# Mutating a minibinder against a cotton leucine-rich repeat protein

The target was a leucine-rich repeat-containing N-terminal plant-type domain-containing protein from Gossypium.

Target sequence: MKNNNFIGTIPEMLVNMSNLEILNLGFNQLSGQVPSSIFKISSLKAIHLSSNSLLGSLPNDMCQHLPKLEGLYLSWNELSGNIPSSMGKCSNLKNLSLSYNHFMESFQEVLEI

Starting minibinder sequence: RRLDIDLLKLTPDQMVIKAPRSTSEEAVRRLMELFAAGRGYRYELAEKRREGDGFLYIFRNVR

Modelled complex:
Amino acid sequence: MKNNNFIGTIPEMLVNMSNLEILNLGFNQLSGQVPSSIFKISSLKAIHLSSNSLLGSLPNDMCQHLPKLEGLYLSWNELSGNIPSSMGKCSNLKNLSLSYNHFMESFQEVLEI
Amino acid sequence: RRLDIDLLKLTPDQMVIKAPRSTSEEAVRRLMELFAAGRGYRYELAEKRREGDGFLYIFRNVR
Repeated sequence: MKNNNFIGTIPEMLVNMSNLEILNLGFNQLSGQVPSSIFKISSLKAIHLSSNSLLGSLPNDMCQHLPKLEGLYLSWNELSGNIPSSMGKCSNLKNLSLSYNHFMESFQEVLEI
Repeated sequence: RRLDIDLLKLTPDQMVIKAPRSTSEEAVRRLMELFAAGRGYRYELAEKRREGDGFLYIFRNVR
């Protein structure tokens, strides 16, 4: 599902695709927020969402459920906010693409209540 | 300030980060520290190489 004419929002039902290793929705006309459930598909090795119109921020706990993630490609979107401090918990991450968005230089701290 | 940053390589031996001139070196170091801490590694900046309109930051493991 890559480089197609998909328009609209990312459907939440994609999370029911167990054993999905590569989610490629790059170079489409997707909008709205990335559903947080995508970051809970524990089989994912790569997430390609670059070159869309996605907005919103990354979840504070995004890496908690992605033990196999090696690549995260988010460039050329409308994403915003801080980089979550939990990003370091993606222990297999080797590539990260965040350029051409609206991210801020300050890093999000996880506050313990 | 905008954060434009790409992590190009992360191995036990080195970490390579690309960022434009507009992204502060402090932000690059904080990203490096975030990933280093998550893996129990320690890195130091070995080289800051000009690349296009910005820099390639090459960090090496120092334990």

All structures here were generated by a model, and the effects on binding were predicted from them rather than measured.

1. The first variant combined L10Q, in the binder's first strand, with F35Y, in its helix, and was a far poorer predicted binder than the starting design. L10 had only grazed target L93 and K94, whereas F35 had rested against target M87, G88, L93 and L96, a largely nonpolar patch. The variant could not be placed on the target reliably, so there were no new contacts to compare. A tyrosine hydroxyl may be costly to bury in such a patch, but the two mutations were not separated.

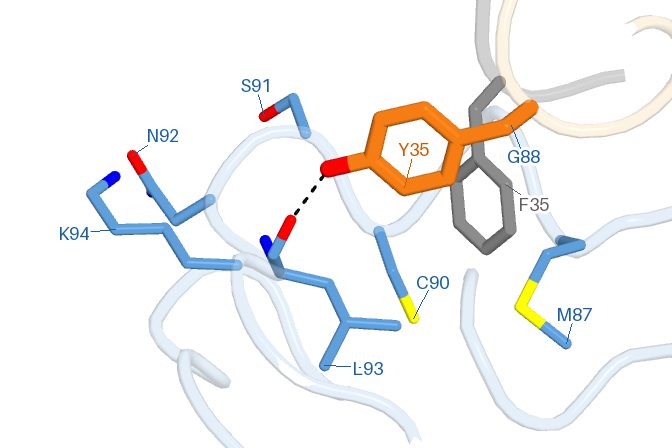
F35Y is shown near target M87, G88 and C90 to K94, with the old side chain in gray, the new one in orange and the target's residues in blue. Throughout, dashed lines are the polar contacts of just the one model drawn; the discussion ignores those that don't recur across predictions.

2. With I5V, in the first strand, the modelled interaction got stronger. I5 had been hydrogen bonded, backbone to backbone, with target L98. V5 kept that link, extended the backbone pairing to target S99 and also nestled against L98. Both side chains are β-branched and suit a strand, but valine is one carbon smaller, which may have let the chains sit closer together. This became the best design so far.

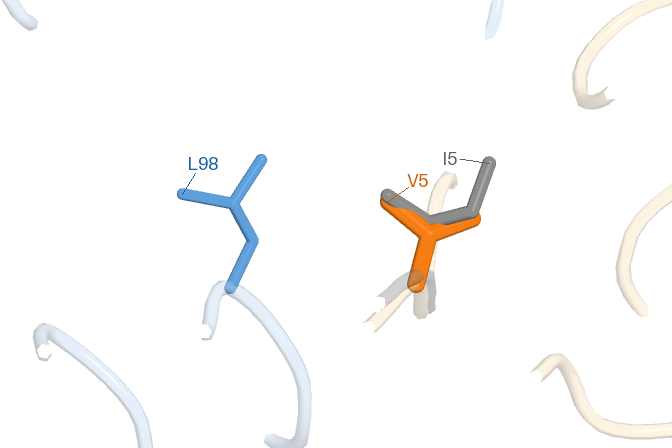
I5V is shown beside target L98.

3. Predicted affinity fell when L10M, in the first strand, was paired with S22T, in a loop. M10 leaned on target K94 more fully than leucine had, but T22 lost the serine's faint contact with target E105. Elsewhere, binder R2 gave up its hydrogen bond to the backbone of target N101. These polar losses may have outweighed the added packing, though neither mutation could be blamed alone. Both were dropped.

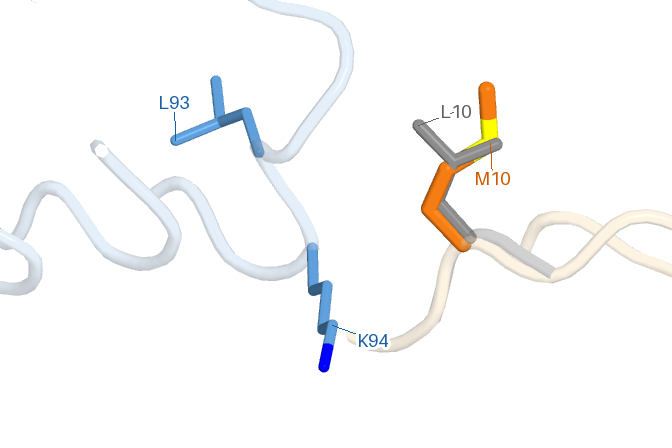
L10M is shown beside target L93 and K94.

4. D4T, a single mutation in the first strand, was predicted to bind far more weakly. D4 had lain against target S99 and hydrogen bonded to the backbone of target Y100. With threonine, no dependable binding arrangement emerged. A carboxylate is a good acceptor for backbone NH groups, and the neutral, branched threonine probably could not reproduce that interaction. The aspartate stayed.

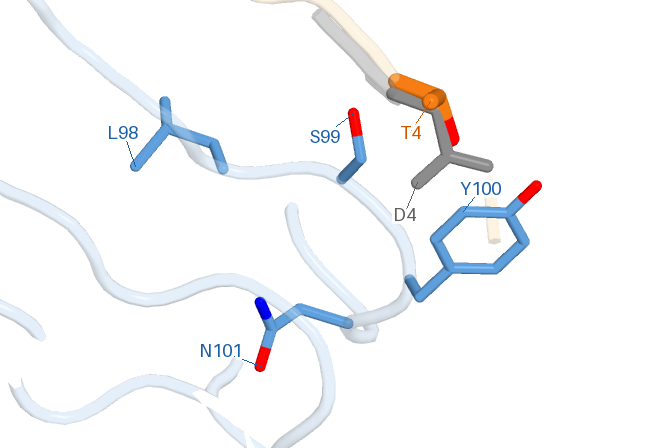
D4T is shown with target L98, S99, Y100 and N101.

5. The next variant carried K9W in the first strand, P20L in the second strand and Y41L in a loop, and its predicted affinity rose. P20 had made no lasting contact with the target, but L20 reached target Y100, whose aromatic ring is a natural partner for leucine. W9 only brushed target K94, as the lysine had, and position 41 stayed out of the interface. Binder L3 also gained contact with target F107, and binder L10 with target K94. The new contact with Y100 was a plausible contributor, but its share was not isolated. All three mutations joined I5V in the best design so far.

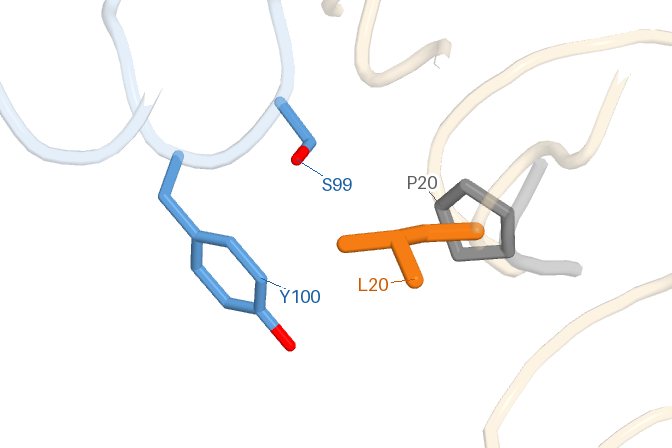
P20L is shown beside target S99 and Y100.

6. L34F, in the helix, weakened the modelled interaction. L34 had touched both S85 and F107 of the target, while F34 kept F107 and lost S85. Although both side chains are hydrophobic, the larger, flat ring apparently fitted this space less well than the branched leucine. L34 was retained.

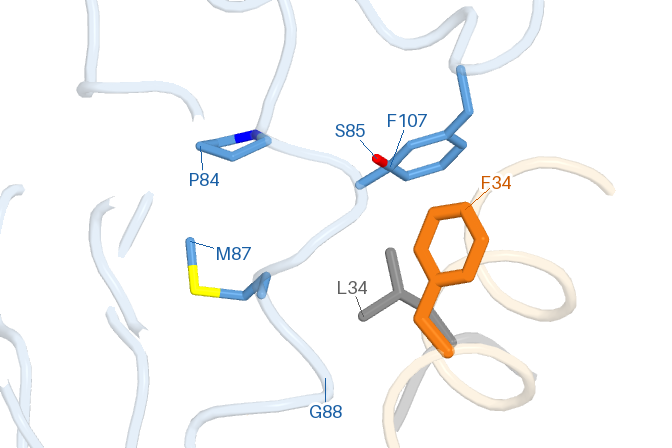
L34F is shown among target P84, S85, M87, G88 and F107.

7. Further along the helix, R39H gave a poorer predicted binder. R39 had lain against target S91 and hydrogen bonded to the backbone of target C90, S91 and L93. H39 preserved only the interactions with S91. Arginine is long and has several hydrogen bond donors, so it can serve neighboring carbonyls in a loop at once, a reach that histidine probably lacked. The mutation was discarded.

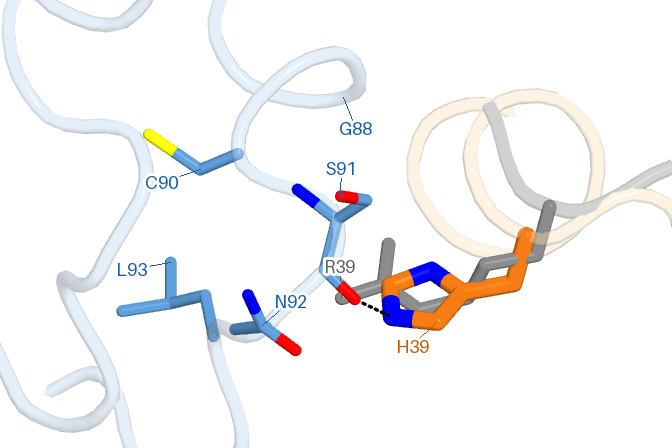
R39H is shown with target G88, C90, S91, N92 and L93.

8. Predicted affinity dropped with D6L, in the first strand. D6 had hydrogen bonded to target S75 and S99 and to the backbone of target L98 and S99, while resting against target S97. L6 kept only the contact with S97, and binder L10 also slipped away from target K94. Leucine is similar to aspartate in shape, but its side chain cannot form hydrogen bonds. This serine-rich surface therefore seemed to need a polar partner, and D6 stayed.

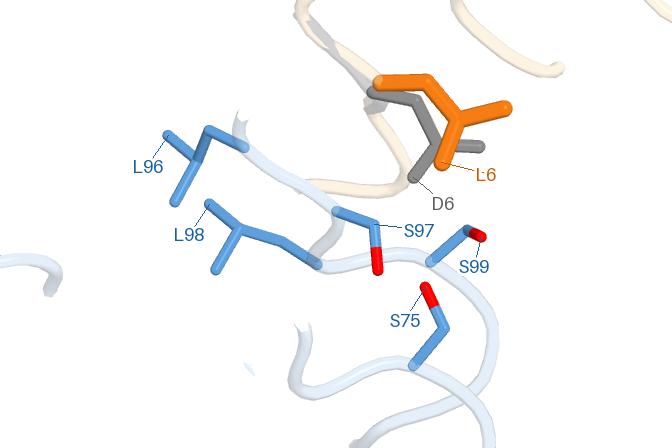
D6L is shown with target S75, L96, S97, L98 and S99.

9. L8W in the first strand, together with A27I in the helix, made the modelled interaction much weaker. W8 kept the hydrogen bond from its backbone to target N95, and I27 touched target F107 as well as the E105 that alanine had contacted. Binder D6 gained a hydrogen bond to target S97, and binder L10 a backbone pairing with target K94. Against these gains, binder S24 lost its hydrogen bonds to E105, and binder V5 lost its packing against target L98. The bulkier isoleucine may have crowded E105 away from S24, although the tryptophan could also have contributed. Neither was kept.

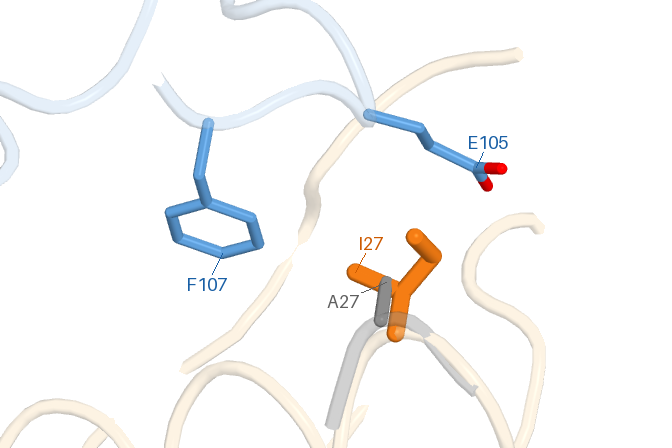
A27I is shown beside target E105 and F107.

10. Two helix mutations, L34Y and G38R, produced a far poorer predicted binder. Y34 traded the leucine's packing against target S85 and F107 for packing against target M87 and G88, with hydrogen bonds to the backbone of S85 and M87. R38 pressed against G88, which the glycine had only skimmed, and binder D6 gained a hydrogen bond to target S97. These contacts did not readily explain so large a fall. Two bigger side chains a helical turn apart may have crowded the interface, which would agree with the result for L34F. Both were dropped.

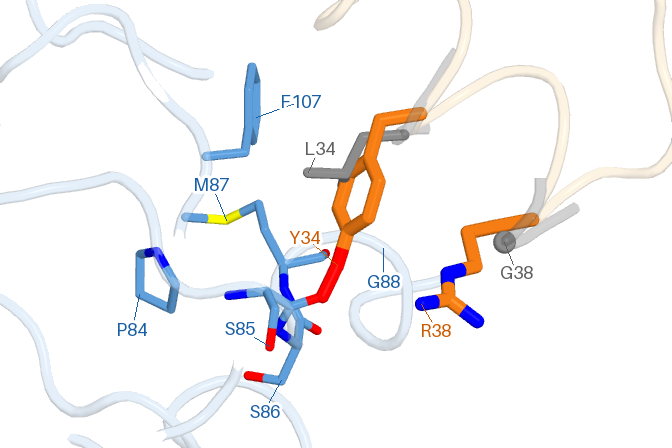
L34Y and G38R are shown with target P84 to G88 and F107.

11. The variant with the loop mutations R2A and S22A was predicted to bind more weakly. In the best design so far, R2 had made only light contact with target N101, H102, F103 and E105, and A2 retained just the touches on F103 and E105. Position 22 grazed E105 before and after, while binder L3 gained contact with target M104. Removing a positive charge near E105 could have cost some attraction, but the contact changes were too faint to settle the cause. R2 and S22 remained.

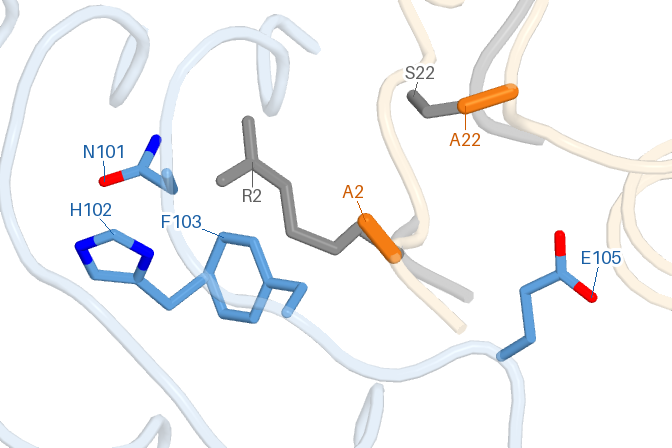
R2A and S22A are shown with target N101, H102, F103 and E105.

12. Predicted affinity fell sharply with R2Q in the N-terminal loop, L7Y in the first strand and R39I in the helix. R2 had been a marginal contact, but L7 had lain against target K94 and L96 and paired with the backbone of L96, and R39 had bonded to the backbone of target C90, S91 and L93. The model found no trustworthy placement for this variant. An isoleucine side chain cannot supply arginine's hydrogen bonds, and tyrosine may have been too large at position 7, but the effects could not be told apart. None was carried forward.

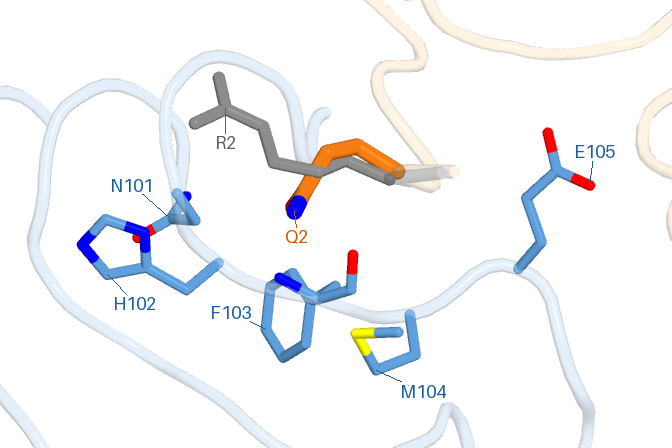
R2Q is shown with target N101, H102, F103, M104 and E105.

13. The modelled interaction got weaker with F35R, in the helix. Of the phenylalanine's partners on the target, M87, G88, L93 and L96, the arginine packed only against L93, and it hydrogen bonded to the backbone of target C90, S91 and L93. Binder R39 already served that loop, and it now lost its bond to C90 and its packing against S91. Binder L34 also lost target S85, although binder D6 gained a hydrogen bond to target S97. The new arginine seemed to compete with R39 while leaving the nonpolar patch poorly covered, and F35 stayed.

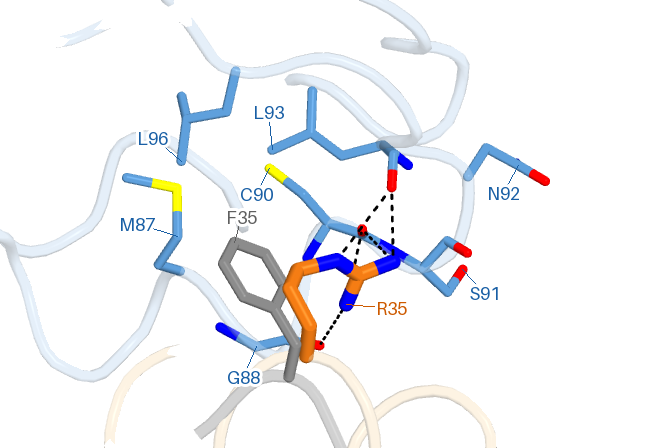
F35R is shown with target M87, G88, C90 to L93 and L96.

14. L8R in the first strand and E51R in the third gave a variant predicted to bind more tightly. R8 lost the backbone hydrogen bond that L8 had made to target N95, and only brushed target K94 and N95. Position 51 had no persistent target contact in either form. The clearest gain was at binder W9, which now settled against target L93 and K94 and paired with the backbone of K94. Meanwhile, binder L10 lost its packing against K94, and binder R39 its bond to target C90. The benefit may thus have been indirect, through a repositioned strand end, and could not be assigned to either arginine. Both entered the best design so far.

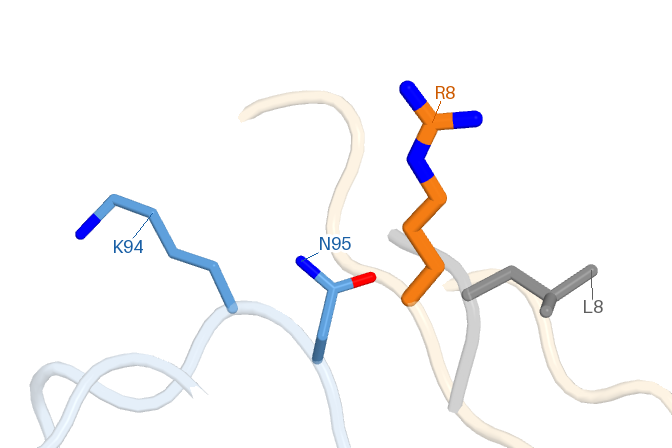
L8R is shown beside target K94 and N95.

15. With R30P, L34V and F35Y, all in the helix, the design was predicted to bind much more weakly. P30 still touched target F107, and V34 still touched target S85. Y35 kept target M87, G88 and L96 but lost L93. Binder L3 gained contact with target E105, and binder R39 regained its bond to target C90. Such modest changes did not account for the size of the fall. Proline lacks the backbone NH that a helix needs, and valine favors helices less than leucine does, so the helix itself may have suffered. F35Y had now appeared in two much weaker predicted binders, though never alone. All three mutations were discarded.

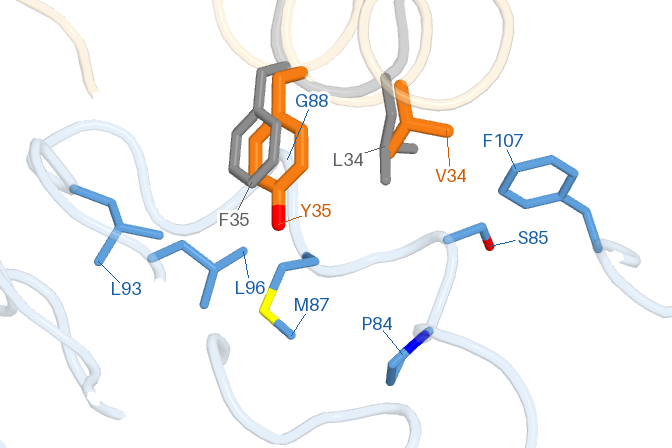
F35Y and L34V are shown with target P84, S85, M87, G88, L93, L96 and F107.

16. Q14V in the second strand and R30Q in the helix left predicted affinity about the same. Position 14 stayed clear of the interface, and Q30 lay against target F107 as R30 had. This suggested that the contact depended more on the side chain's carbon stem than on its charge. The mutations were not adopted.

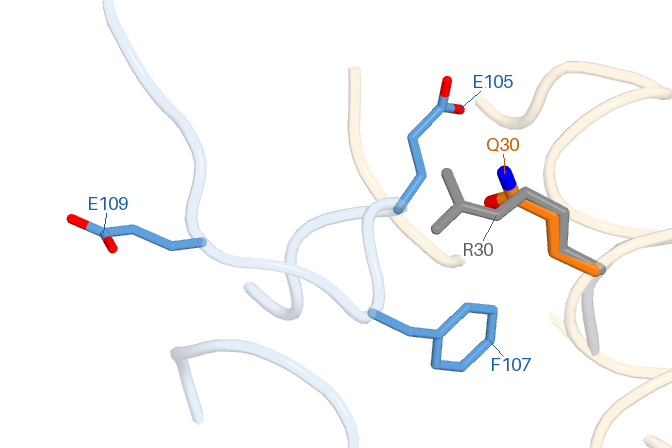
R30Q is shown with target E105, F107 and E109.

The best design overall was variant 14, which carried I5V, L8R, K9W, P20L, Y41L and E51R. It was a far better predicted binder than the starting design, and its interface was modelled with confidence.

Final sequence: RRLDVDLRWLTPDQMVIKALRSTSEEAVRRLMELFAAGRGLRYELAEKRRRGDGFLYIFRNVR

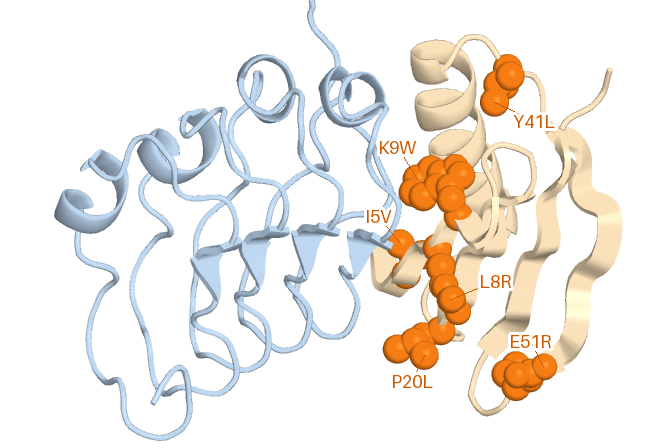
The whole final complex is shown with the target in pale blue, the binder in pale orange and the side chains that differ from the start as orange spheres.

For this target, the predictions favored a binder strand that paired with the exposed backbone, with binder L3, V5, L7 and W9 meeting target F103, L98 and S99, L96, and K94, respectively. These positions held hydrophobic side chains, and valine was preferred to isoleucine at position 5. Between them, the predictions favored aspartates at binder positions 4 and 6, which hydrogen bonded to the target's S75, S99 and nearby backbone. Binder L20 added a nonpolar contact with target Y100, though it was never tested alone.

On the binder's helix, the predictions favored leucine at 34 beside target S85, phenylalanine at 35 over target M87, G88, L93 and L96, and arginine at 39 to reach the backbone of the target loop around S91. Target F107 was covered by binder L3, L31 and position 30, where arginine or glutamine served. The small binder residues S24 and A27 accommodated target E105. The changes to avoid, on these predictions, were threonine at 4, leucine at 6, an aromatic ring at 34, a charge at 35 and a shorter side chain at 39. Bulk at 27 or 38, proline at 30 and tyrosine at 7 or 35 were also suspect, but only on the evidence of combined mutations.